# Tuning a minibinder against HypA

The target was the hydrogenase maturation factor HypA from Bacteroidota: MHEVSIVRDIIQNLEEHYKDRFSEISTVKIEAGLLCNVQPILIQNAFEALRMEDPKLDNIDLQVVLLPIIAHCKNCDEDFEVKLHKFVCPKCDTPSRDIVQGEELRISSVAFF

The starting design was a 63-residue minibinder: MEVEIRLTPNDDGGHTLTVDMYPDPSSEEDRRIARILRWMVMEGLETASAEEVARQIRAFLAA

Two binder helices faced a site made mostly of target loops. On helix 1, I36, W39 and M40 covered a largely hydrophobic patch around the target's L34, L35 and F87, while R32 paired with target E103. Helix 2 and the binder's tail lay along target residues H85 to F87 and P95 to R97.

All structures and changes in binding here were computed, not measured. Each mutant was made from the best design so far, the incumbent, and compared with it.

## The helix faces around target F87

Let's start with E52->Q, Q56->R and F60->Y. Together they hurt predicted binding badly. In the incumbent, Q56 rested on target H85 and K86, E52 grazed the same pair, and F60 lay against target F87 and R97. The mutant could not be placed reliably, so its contacts were unknown. An arginine beside target K86 may have brought charge repulsion, but no single mutation could be blamed.

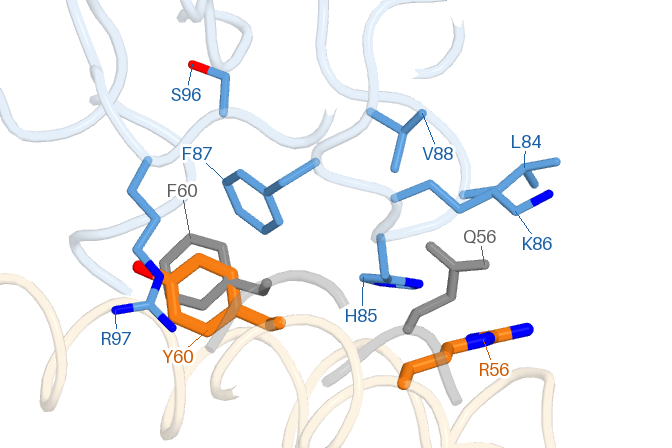
Q56->R and F60->Y near target H85, K86, F87 and R97, with old side chains gray, new ones orange and target residues blue. Only one of the repeated predictions is pictured each time, with dashes for its possible hydrogen bonds; the text goes by what most predictions agree on, which may be fewer bonds.

Upon R32->Q, V53->R and L61->K, the complex was predicted to form far less readily. R32 had made a salt bridge to target E103, V53 had brushed target H85, and L61 had made a backbone hydrogen bond to target R97. No convincing bound arrangement emerged. Losing an ion pair could have mattered, as could putting charges at two hydrophobic positions.

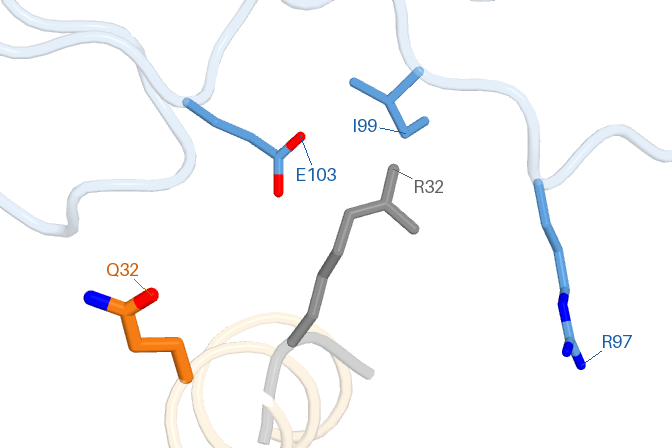
R32->Q, overlaid on the incumbent's pose, near target R97, I99 and E103.

Carrying R35->T and F60->D, the modelled complex appeared much less stable than the incumbent, and its geometry was uncertain. R35 had only skimmed target L35, N37 and E103. The likelier culprit was position 60, where a small carboxylate would be a poor substitute for a ring against target F87.

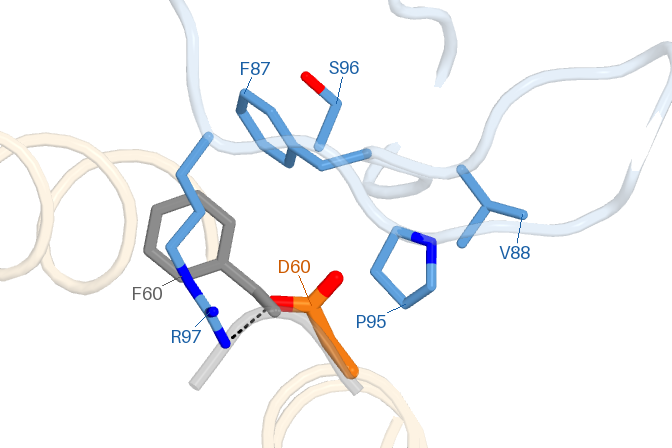
F60->D beside target F87, P95 and R97.

The R35->Y, W39->M and F60->W form was expected to grip the target far less tightly. It had no dependable docked structure. W39 had spanned target L34, L35, I69, V82, H85 and F87, a surface that a slim methionine might struggle to cover, though the bulky rings at binder positions 35 and 60 could also have interfered.

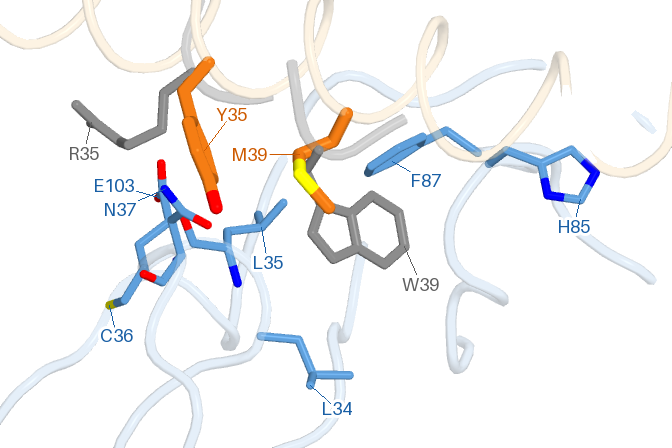
W39->M and R35->Y among target L34, L35, N37, F87 and E103.

## Around target H85

The M42->R and E52->D mutant seemed, in the prediction, to bind more strongly, and it became the incumbent. M42 had lacked a steady partner, whereas R42 hydrogen-bonded to target N37. The shorter D52 turned a glancing contact into a hydrogen bond with target H85. Binder V53 also settled against that histidine, while W39 lost touch with target V82. Either new hydrogen bond might explain the gain.

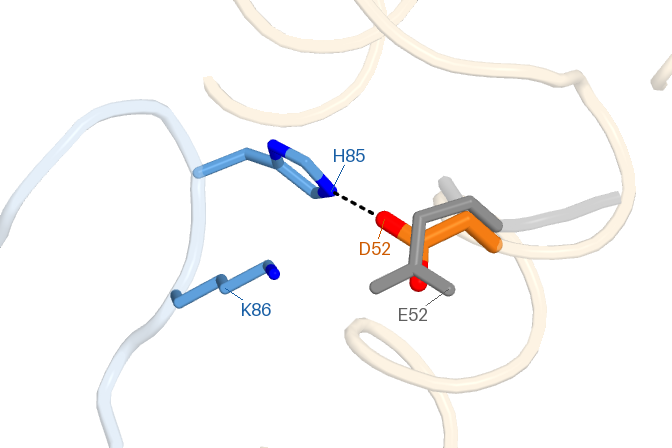
E52->D beside target H85 and K86.

Consider G44->T. It hurt predicted binding. Glycine had just reached target H85, and threonine made no lasting contact. So small a difference explained little, although a branched side chain may have suited this spot in the helix poorly.

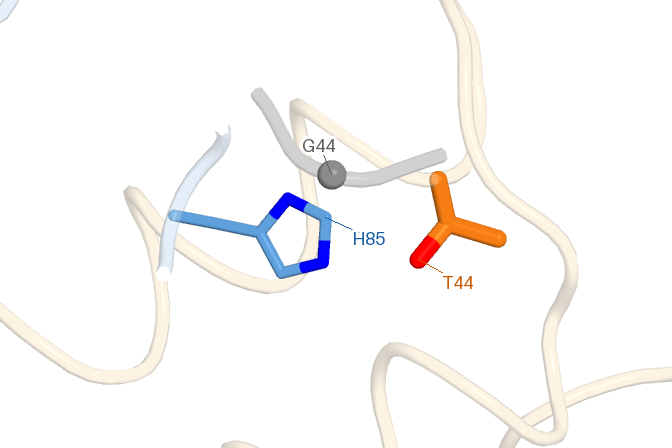
G44->T near target H85.

Upon I36->V, F60->A and A63->S, the complex was computed to form much less readily, with no trustworthy placement of the binder. I36 had touched target L35 and F87, F60 had shared F87, and A63 had nestled against target P95 to R97. Trimming two side chains around the same target ring plausibly hollowed out the interface.

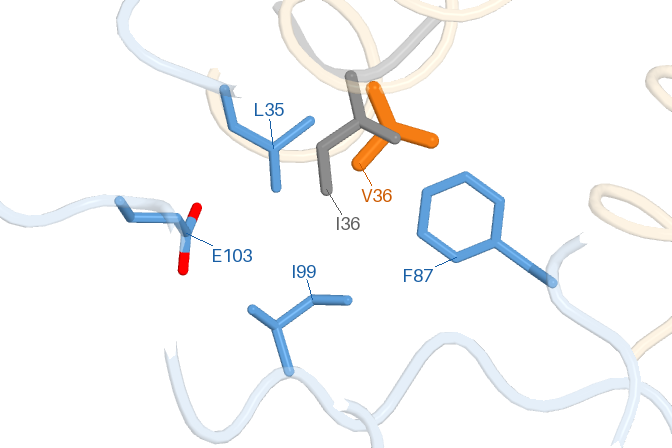
I36->V near target L35, F87, I99 and E103.

With M40->Q, V53->L and F60->Q, the modelled complex looked far less stable, and the binder's position was unresolved. M40 had covered target H85 and F87, and V53 had leaned on that histidine. Two polar amides around target F87 probably weakened the hydrophobic packing, though the larger leucine could have contributed.

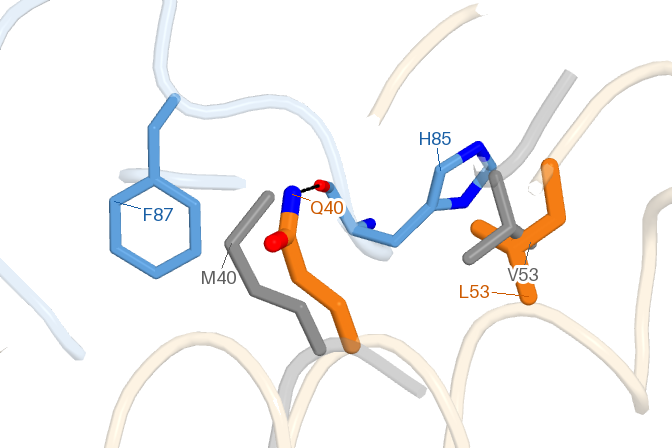
M40->Q and V53->L beside target H85 and F87.

## Along helix 1

The I33->V form was predicted to grip about as tightly as the incumbent, and was not kept. Both side chains merely brushed target R97, so the missing methyl group presumably mattered little.

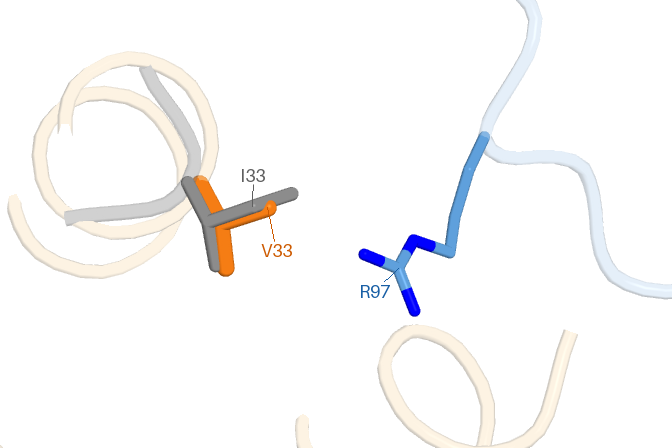
I33->V near target R97.

The W39->Y mutant seemed to bind more strongly in the model and was carried forward. In the incumbent, tryptophan lay against target L34, L35, N37, I69, L84 and F87 and hydrogen-bonded to the backbone of L34. Tyrosine kept that packing except at N37, and bonded to the backbone of target L84 instead. Its ring apparently covered enough of the patch while placing a hydroxyl near a suitable partner.

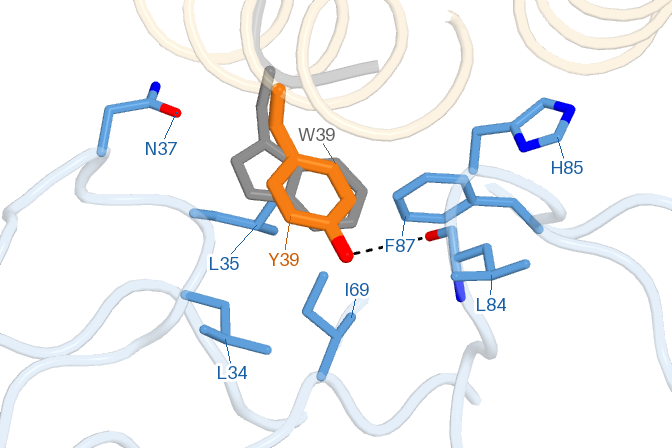
W39->Y among target L34, L35, I69, L84 and F87.

Now take E43->V. It helped predicted binding and joined the incumbent. Both residues sat against target L84, so the likely benefit was a better chemical match, with valine offering the leucine a nonpolar surface where glutamate had brought a charge.

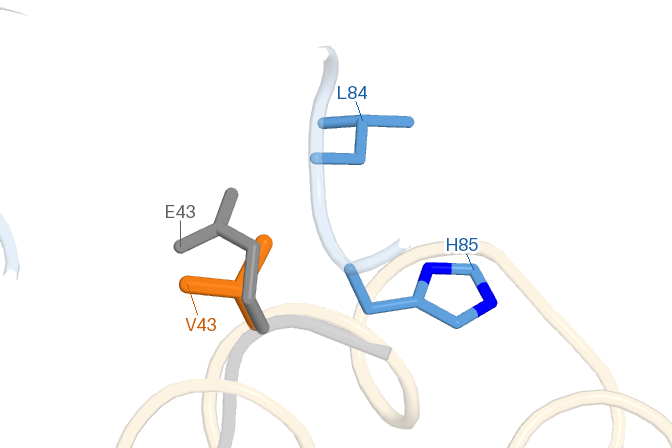
E43->V beside target L84 and H85.

## Target P95, R97 and E103

Upon E28->S, I33->V and A59->L, the complex was predicted to form more readily, and all three were kept. Binder position 28 had no steady contact before or after, and position 33 still only grazed target R97. Leucine, like alanine, rested on target P95, perhaps covering its ring more fully. Binder E29 also gained a salt bridge to target R97. I33->V had been neutral earlier, which pointed toward the other two mutations without separating them.

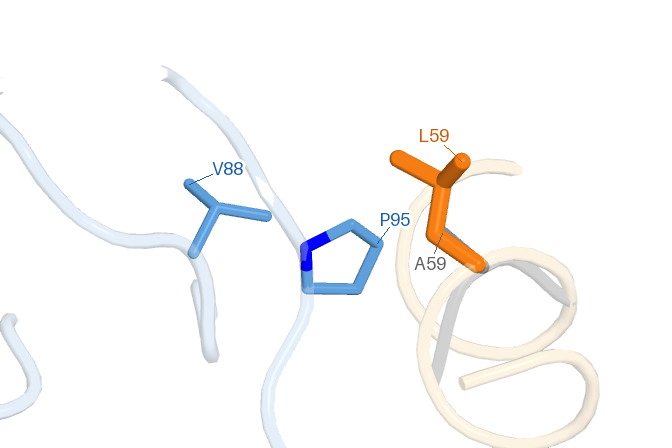
A59->L beside target V88 and P95.

Carrying R32->N and A63->S, the computed complex appeared less stable. The short, neutral asparagine lost the salt bridge to target E103 and hardly reached it. Serine kept alanine's contacts with target P95 and S96 but not R97. That arginine also lost its bridge to binder E29, while gaining a backbone hydrogen bond from F60. The two lost ion pairs probably outweighed the new bond.

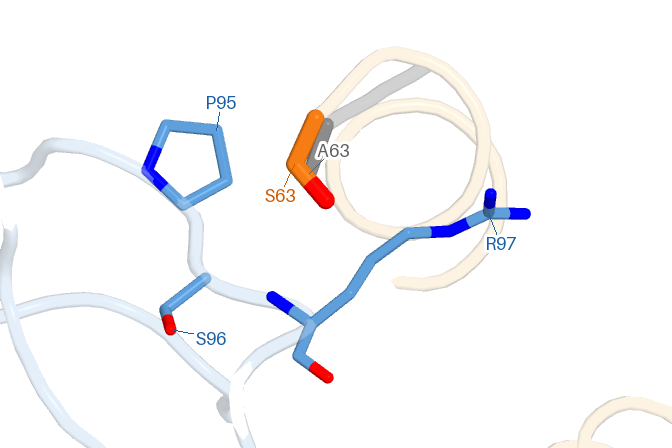
A63->S beside target P95, S96 and R97.

## The rim of the site

The D52->F form was predicted to grip far less tightly. Phenylalanine lay against target H85 and K86, and binder T47 picked up target L84, but aspartate's hydrogen bond to the histidine was gone. This polar, basic spot seemed to value a small acidic partner over extra packing.

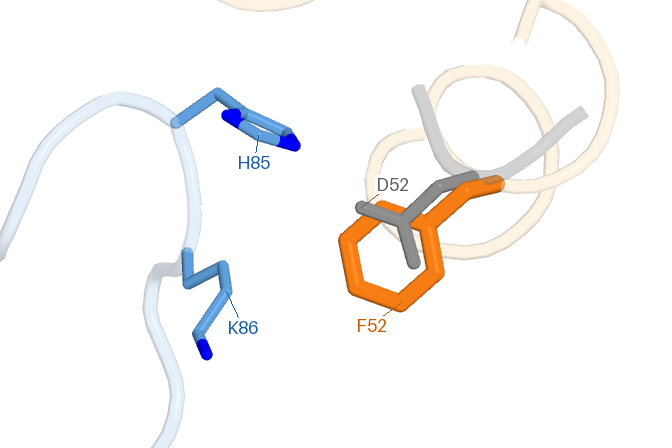
D52->F beside target H85 and K86.

The R42->Y mutant seemed, as modelled, to bind about as strongly as the incumbent, which stayed in place. Tyrosine gave up the hydrogen bond to target N37 and only skimmed target Q39. That suggested the bond was dispensable, and that D52 may have mattered more when it arrived with R42.

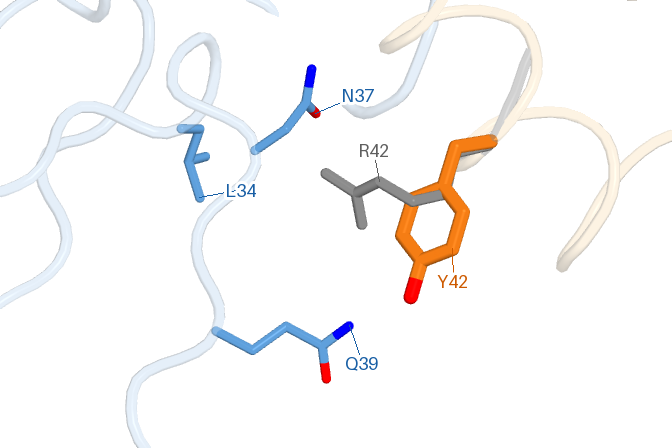
R42->Y near target L34, N37 and Q39.

Let's turn to A48->G with L59->M. The pair hurt predicted binding. Glycine lost alanine's faint touch on target H85, methionine stayed on target P95, and binder T47 gained contact with target L84. These contacts did not clearly explain the loss, though a looser loop or a more flexible side chain might.

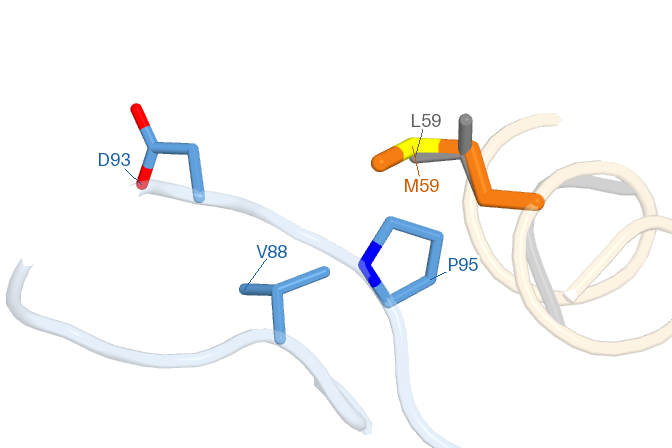
L59->M near target V88, D93 and P95.

## The whole interface

The best design carried E28->S, I33->V, W39->Y, M42->R, E43->V, E52->D and A59->L. It was predicted to bind far better than the start, with a confidently modelled interface.

Its sequence was: MEVEIRLTPNDDGGHTLTVDMYPDPSSSEDRRVARILRYMVRVGLETASAEDVARQIRLFLAA

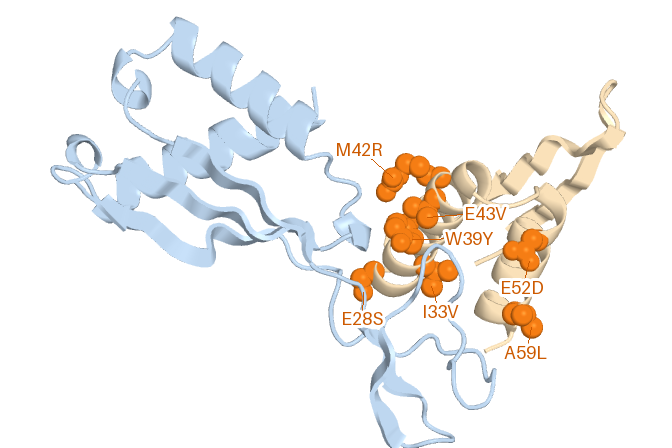
The final complex, with the target pale blue, the binder pale orange and side chains that differ from the start as orange spheres.

The predictions favored a hydrophobic center, with binder I36, M40 and F60 around target F87, and a tyrosine at position 39 that both packed and hydrogen-bonded to the target backbone. Aliphatic residues extended it, V43 on target L84 and, less certainly, L59 on target P95. Every mutant that replaced F60 fared far worse, though always alongside other mutations.

Around that center, they favored complementary polar groups: aspartate at binder position 52 for target H85, and probably arginine at 32 for target E103. Binder R35 also bridged to E103 in the final model, as did E29 to target R97, but neither was tested alone. Binder positions 33 and 42 tolerated some change. The predictions argued against a bulky hydrophobe at 52, threonine at 44, breaking the salt bridges, and making the side chains around target F87 polar or too small to cover it.